The target was the DUF1801 domain-containing protein from Phnomibacter.

Target sequence: MAKPNKTSPNSADPMAFLQAAATAAQLPDCLQIAQLLQEATGHPPRMWGDAIVGFGQYHYKYESGREADFMLVGFAPRKSGISLYIYAHIPANEALLRQLGKYKMGRSCITIQQLQHINTVVMQQIAQQTMAHLQAKWPNPGT

Starting minibinder: GLTKEQKKLVQKFLYELPYGTPDDMGFEELVEVGAQINKDGPYSSEEFKKMMRKNRKEVEKLIEEYKKMQ

Predicted structure:
């Protein structure tokens, strides 16, 4: 019944992906984001789908029967900027977001143009709050 | 149509889903998952499902707007 998720983990090399997919201008920022998110989460980078570098995982299971592993946080270099998948919609992150810097809020991600436009300590704090929230909601880390 | 508060509830559950999963879900699956996510909200599970089904066209518009936001 349930259609499988298109965004799933795989064994492709995230560093090779970033070198191929990021523009020359984006690449130093992407390498630093990968390091900072690894520091914030304690998890190494891993490819999710064909375009997202993700960190950690949880296993969700809805009553509909849909269940899968998914990344705790991640990012992707895009034509429009660097998309940060770090933001759970919780009060703690709302407060932190006001200190983040220059970004564009989407419904599923925060988009930045350059890493120097944001406070990276705040970015890490948002990622940590999101990780804690997801792990509390979904305590099974999956396989 | 949907009230302002009902729109917020639909949008909120879409934000809580793992990134990209609404692309993989049909309308009835989204109804079931949305009701589960909103179980502690102002509607019972059955009331939430009925609200989504009654307003399917507007809910589908919100889902499509979500999918277009990267």
């Amino acid at each position: 019944m349930a259609k499988p998720n298109k965004t799933s983990p795989n064994s492709a090399d995230p560093m090779a992906f970033l070198q191929a997919a990021a523009t020359a201008a984006q690449l130093p920022d992407c390498l630093q984001i990968a390091q900072l998110l690894q520091e914030a989460t304690g998890h190494p980078p891993r490819m999710w789908g064909d375009a997202i570098v993700g960190f950690g995982q949880y296993h969700y299971k809805y009553e509909s029967g849909r269940e899968a592993d998914f990344m705790l946080v991640g990012f992707a270099p895009r034509k429009s900027g660097i998309s940060l998948y770090i933001y759970a919609h919780i009060p703690a992150n709302e407060a932190l977001l006001r200190q983040l810097g220059k970004y564009k809020m989407g419904r599923s991600c925060i988009t930045i143009q350059q890493l120097q436009h944001i406070n990276t300590v705040v970015m890490q704090q948002i990622a940590q709050q999101t990780m804690a929230h997801l792990q509390a909601k979904w305590p099974n880390p999956g396989t | 149509g949907l009230t302002k508060e009902q729109k917020k509830l639909v949008q909120k559950f879409l934000y809580e889903l793992p990134y990209g999963t609404p692309d993989d879900m049909g309308f009835e699956e989204l109804v079931e998952v949305g009701a589960q996510i909103n179980k502690d909200g102002p509607y019972s599970s059955e009331e939430f499902k009925k609200m989504m089904r009654k307003n399917r066209k507007e809910v589908e518009k919100l889902i499509e707007e979500y999918k277009k936001m990267q």

All structures and changes in binding described here were predicted by a computational model, and none was measured.

The variant L17Y/P18K/Y66L marked a large predicted regression from its parent, the starting design. In the parent, the binder's loop residue Leu17 lay against target Tyr62, its Pro18 against target Tyr60 and Phe70, and its Tyr66, in helix 3, against target Arg107. The variant could not be placed reliably. A flexible, charged lysine may have been a poor substitute for proline beside aromatic rings, although that change was not isolated.

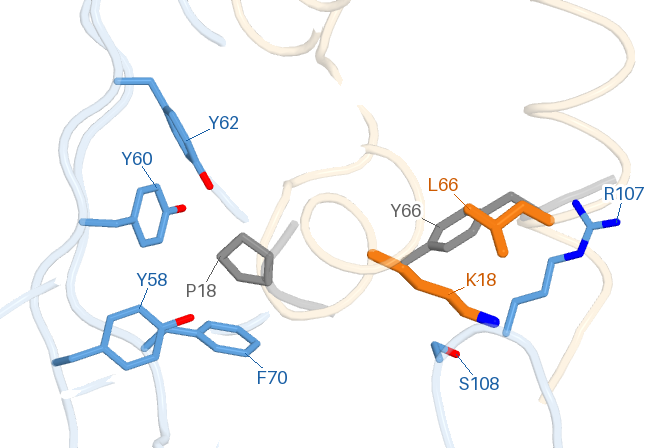
P18K/Y66L laid onto the parent's pose, with old side chains gray, new ones orange and target residues, including Tyr60, Phe70 and Arg107, blue. Dashes in these pictures mark polar contacts in a single prediction; the discussion ignores those that don't recur across predictions.

The computed affinity of Q11W/E29W/M69Y was far lower than the parent's. Binder Gln11 had made no lasting contact, but its Glu29, in helix 2, had formed a salt bridge with target Arg66, and its Met69 had rested on target Arg107. No dependable complex emerged. Tryptophan cannot supply glutamate's negative charge, which was one plausible cost.

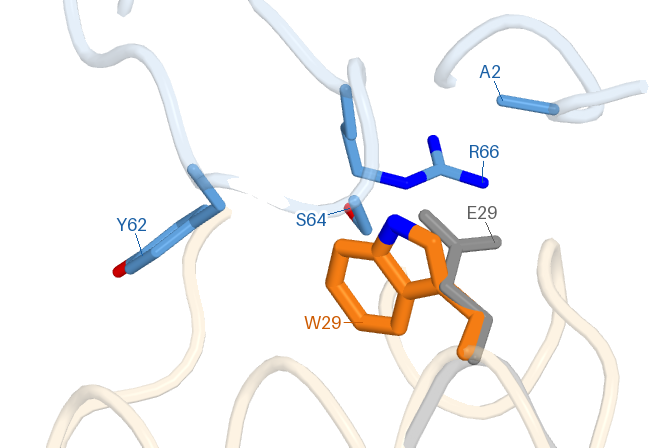
E29W laid onto the parent's pose, near target Tyr62, Ser64 and Arg66.

In the model, M25Q/I37W engaged the target much less strongly than the parent did. The binder's Met25, in a loop, and Ile37, in helix 2, had presented nonpolar surfaces to target Arg66 and Tyr62, respectively. The new binding geometry was uncertain; added polarity at one site or bulk at the other may have spoiled the fit.

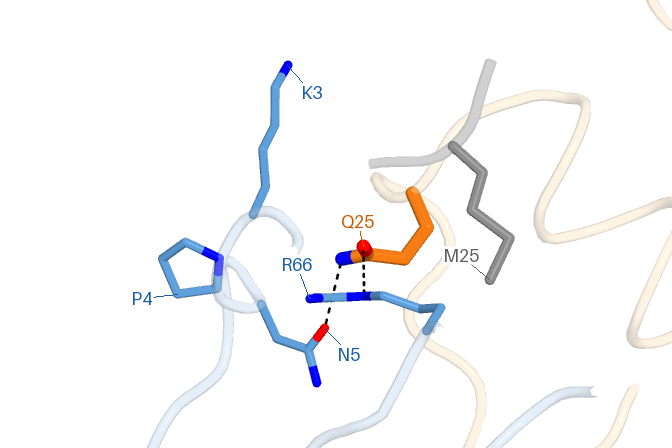
M25Q beside target Pro4, Asn5 and Arg66.

Y15F/D24E tightened the binder's predicted hold, and this variant became the parent. In helix 1, binder Tyr15 had touched target His89 and Arg107. Phenylalanine instead nestled among target Tyr87, His89, Met105, Ser108 and Cys109, its backbone hydrogen-bonding to Ser108. In the binder's loop, Glu24 kept aspartate's backbone hydrogen bond to target Arg66, gave up target Asn5, and exchanged a hydrogen bond to target Lys6 for a salt bridge. Shedding the hydroxyl may have suited a largely nonpolar patch, but glutamate's longer reach could also have helped.

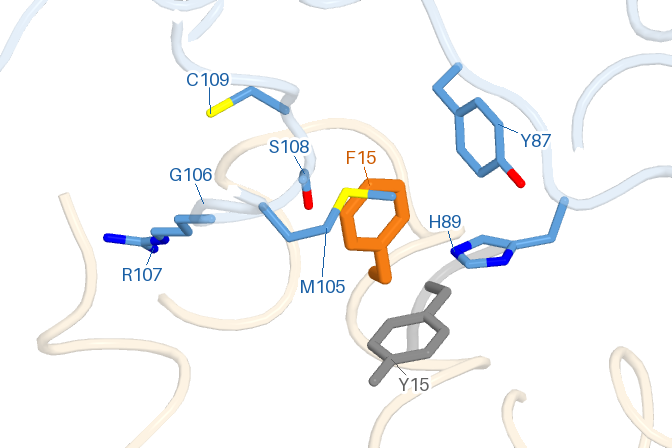
Y15F among target Tyr87, His89, Met105, Ser108 and Cys109.

L14A/F15L/E24V made modelled binding far weaker. Binder Leu15 retained only target His89 from phenylalanine's partners, Val24 lost the salt bridge to target Lys6, and Ala14 gave up a glancing contact with target Ser108. The smaller aliphatic side chains apparently replaced neither the ring's broad surface nor the acid's charge.

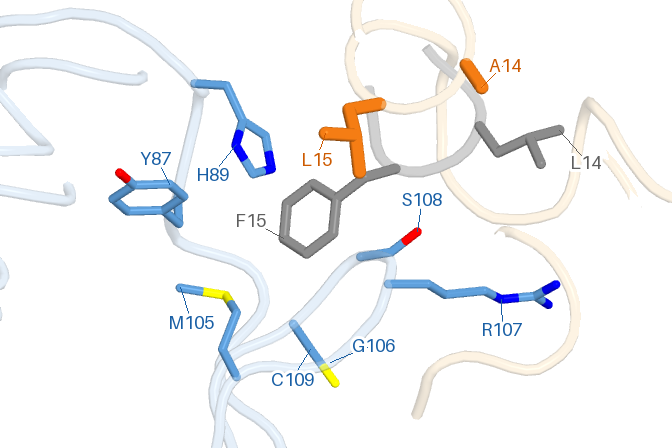
F15L/L14A near target Tyr87, His89, Met105 and Ser108.

Relative to the parent, Q36M/Y66E/K67W was expected to bind far worse. Binder Gln36, in helix 2, had lain against target Tyr62 and hydrogen-bonded to the backbone of target Glu63. In helix 3, Tyr66 had contacted target Arg107 and Ser108, while the Lys67 backbone bonded to that arginine. No trustworthy arrangement was found, possibly because methionine lacked glutamine's polar group and glutamate lacked tyrosine's ring.

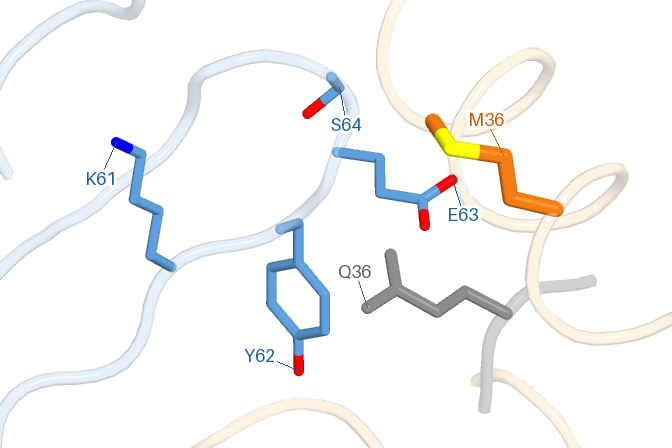
Q36M beside target Tyr62 and Glu63.

K12I/Q36E/K67L was a predicted improvement on the parent and replaced it. The contacts did not explain the gain. Binder Ile12, in helix 1, met target His89 as lysine had, and Leu67 preserved the backbone bond to target Arg107. Binder Glu36 kept glutamine's contacts with target Tyr62 and Glu63, even though it brought a like charge close to the latter.

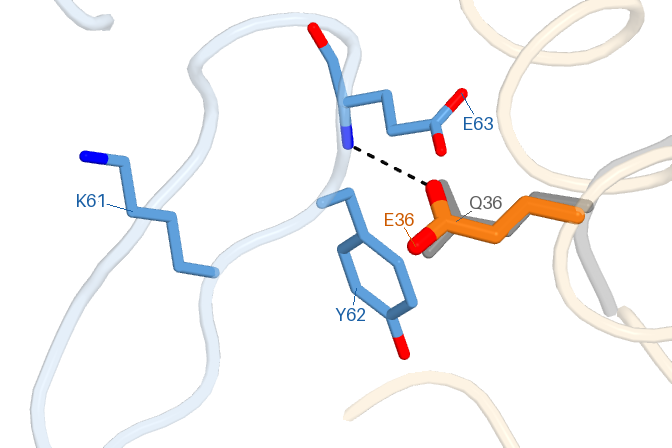
Q36E beside target Lys61, Tyr62 and Glu63.

For T21A/N38F/M51F, computed affinity fell far below the parent's. The binder's loop residue Thr21 had only grazed target Asn5, Tyr60 and Arg66, and alanine made no lasting contact. Positions 38 and 51, in helices 2 and 3, had no stable target partner before or after. Elsewhere, binder Glu16 gained a salt bridge to target Lys137, but Phe15 lost its bond to target Ser108 and Ile37 left target Tyr62. The new rings may have acted indirectly, by disturbing the binder's own packing.

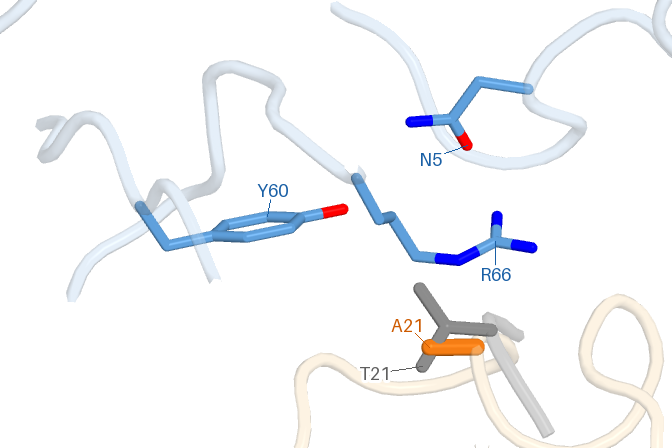
T21A near target Asn5, Tyr60 and Arg66.

F15V/E24Y/Y66D was predicted to engage the target far less strongly than the parent. It removed the binder rings that had rested on the target's Tyr87 and Met105 patch and on its Arg107, along with the acid beside target Lys6. The model settled on no reliable placement, perhaps because valine and aspartate were too short to cover those surfaces.

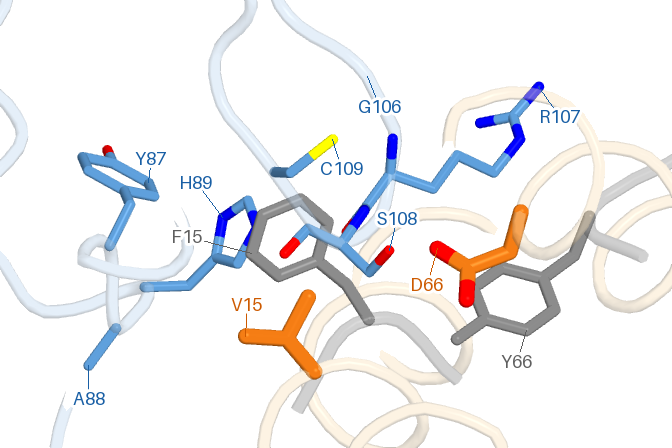
F15V/Y66D near target Tyr87, His89, Arg107 and Ser108.

T21A/P22V/K50E left the modelled hold tighter, and all three changes were carried forward. Binder Ala21 merely brushed target Tyr60, while neither loop position 22 nor helix 3 position 50 had a persistent target contact before or after. Direct contacts therefore offered no explanation. Because T21A had now appeared in both a loss and a gain, the earlier loss more likely involved the added phenylalanines.

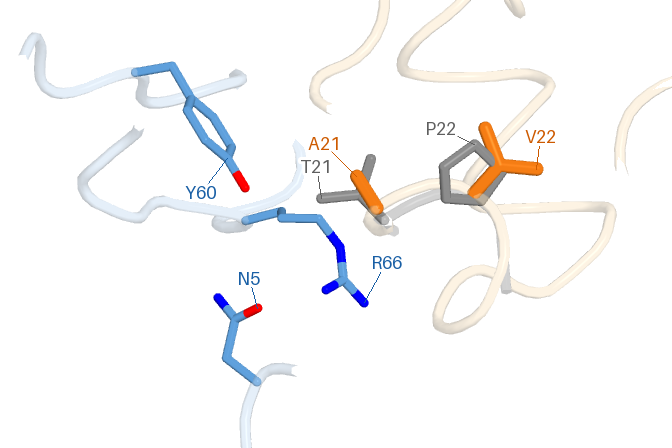
T21A/P22V near target Asn5, Tyr60 and Arg66.

G20Q/I37V/M69Y made predicted binding weaker. Where the binder's loop glycine had skimmed target Thr7, Gln20 hydrogen-bonded to target Thr7, Tyr60 and Asp69. However, binder Val37 scarcely reached target Tyr62, and Tyr69 lost methionine's contacts with target Gly106 and Arg107. The binder also shifted, losing the bond from its Phe15 to target Ser108. The new loop contacts apparently failed to offset these losses.

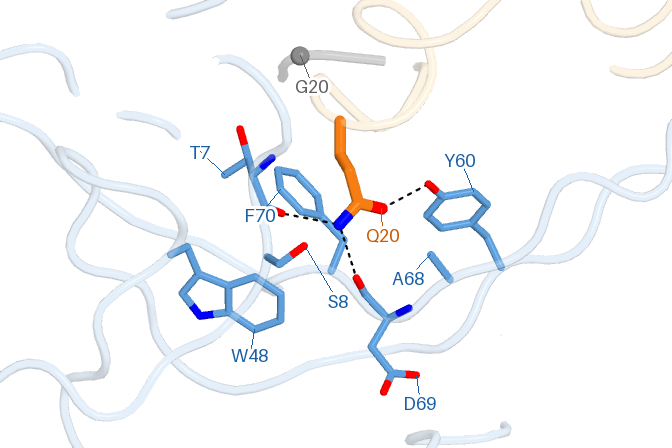
G20Q among target Thr7, Tyr60, Asp69 and Phe70.

Compared with the parent, E16H/L67Y bound far worse in the model. Binder Glu16, in helix 1, had touched target His89 and bonded to its backbone; histidine instead made a backbone hydrogen bond to target Lys137. Binder Tyr67 leaned on target His89 and Arg107 but lacked leucine's backbone bond to the arginine. The binder moved, drawing its Phe15 away from target Tyr87 and Met105, which plausibly outweighed the new packing.

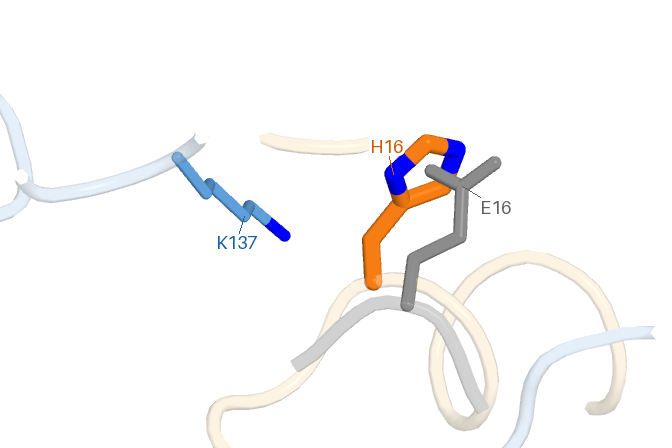
E16H near target Lys137, with the parent laid onto the new pose.

E16N/M25Q/E29Y was a steep predicted regression from the parent. It altered the binder's Glu16, which had met target His89, and its Met25 and Glu29, which had both lain against target Arg66. The complex was too uncertain to show new contacts. As with the earlier variants containing M25Q or E29W, disturbing the partners of Arg66 was a likely cost.

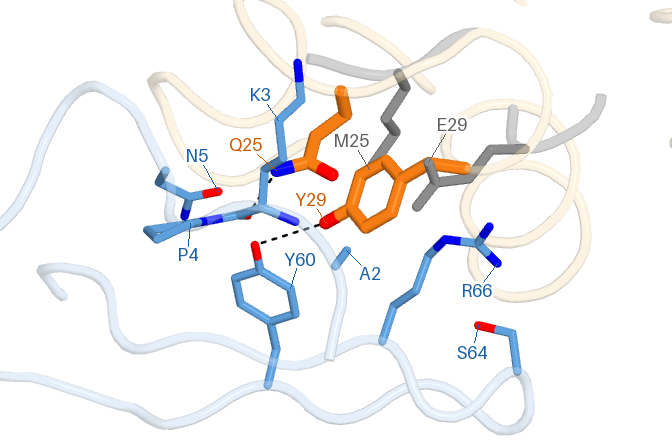
E29Y/M25Q near target Asn5, Tyr60, Ser64 and Arg66.

The expected affinity of F15R/Y19F/I37Y was much lower than the parent's. In a displaced binder, Arg15 kept none of phenylalanine's contacts, and Tyr37 no longer met target Tyr62. In the binder's loop, Phe19 retained target Tyr85 but exchanged target Thr7, Ile52 and Arg107 for Phe70 and Ser108. A charged group at position 15 probably suited its largely nonpolar site poorly, though the other changes may have contributed.

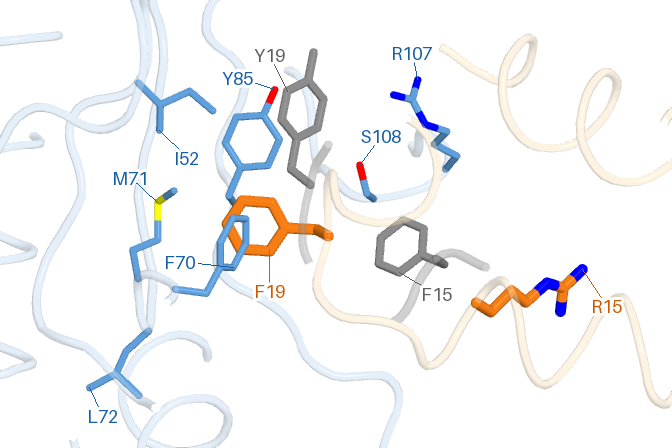
Y19F/F15R near target Ile52, Phe70, Tyr85 and Ser108.

E36K/Q70M engaged the target far more weakly than the parent, according to the prediction. Binder Glu36 had bonded to the backbone of target Glu63, while the binder's terminal Gln70 had touched target Ser80 and paired backbones with target Arg107. No credible binding mode emerged. Lysine might have relieved repulsion from target Glu63, but no benefit showed in this combination.

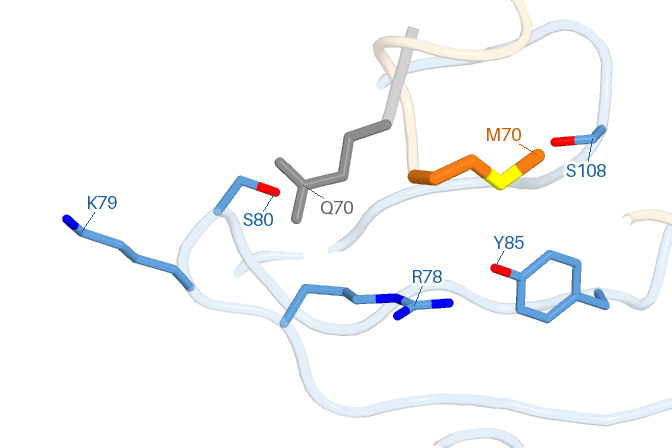
Q70M near target Arg78, Ser80 and Tyr85.

E36R/L67V/M69L left the computed hold far looser than the parent's. It placed a positive residue at the position that had faced target Tyr62 and Glu63, and replaced binder Leu67 and Met69, whose backbones had bonded to target Arg107. With the new geometry unresolved, either the charge reversal or a change in the shape of the binder's tail could have been responsible.

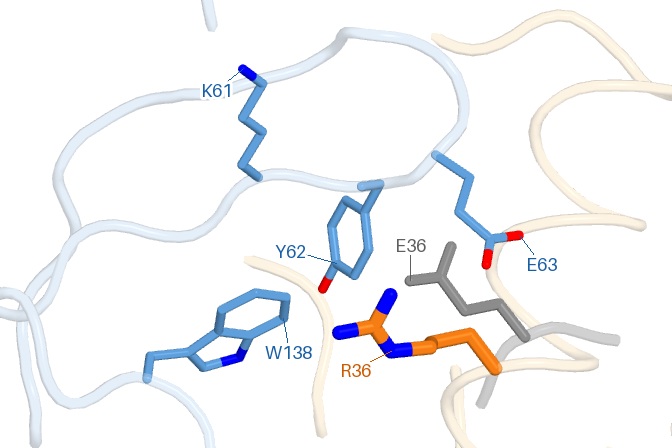
E36R near target Tyr62, Glu63 and Trp138.

The best design combined Y15F/D24E, K12I/Q36E/K67L and T21A/P22V/K50E. It was predicted to bind far better than the starting design, through a confidently modelled interface.

Final sequence: GLTKEQKKLVQIFLFELPYGAVDEMGFEELVEVGAEINKDGPYSSEEFKEMMRKNRKEVEKLIEEYLKMQ

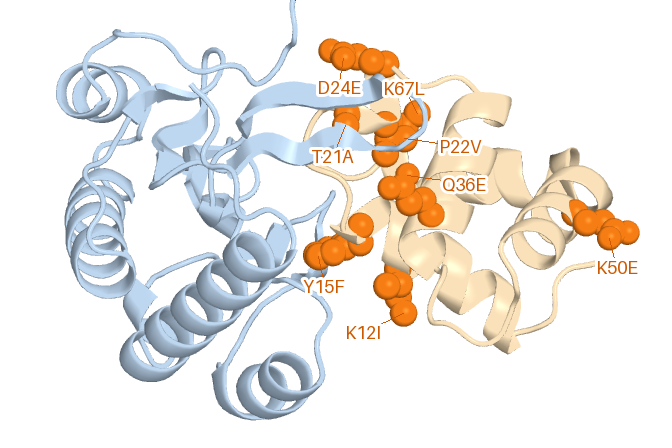
The whole final complex, with the target pale blue, the binder pale orange and side chains that differ from the start as orange spheres.

The predictions favored a binder with phenylalanine at 15 against target Tyr87, Met105 and Cys109, followed by proline at 18 against target Tyr60 and Phe70 and tyrosine at 19 against target Ile52 and Tyr85. Target Tyr62 was best served by aliphatic side chains at 17, 33 and 37, with glutamate accepted at 36. The target's arginines took both acids and packing partners: binder Glu24, Met25 and Glu29 at Arg66, and binder Asp23, Tyr66 and Met69 at Arg107, supported by backbone hydrogen bonds from the tail.

Since changes always came in groups, the cautions for single positions remain inferences. The predictions disfavored aliphatic or charged residues at binder position 15, glutamine at 25, aromatic rings at 29 or 37, positive charge at 36 and loss of the ring at 66, as well as new contacts gained at the price of shifting the binder from its seat.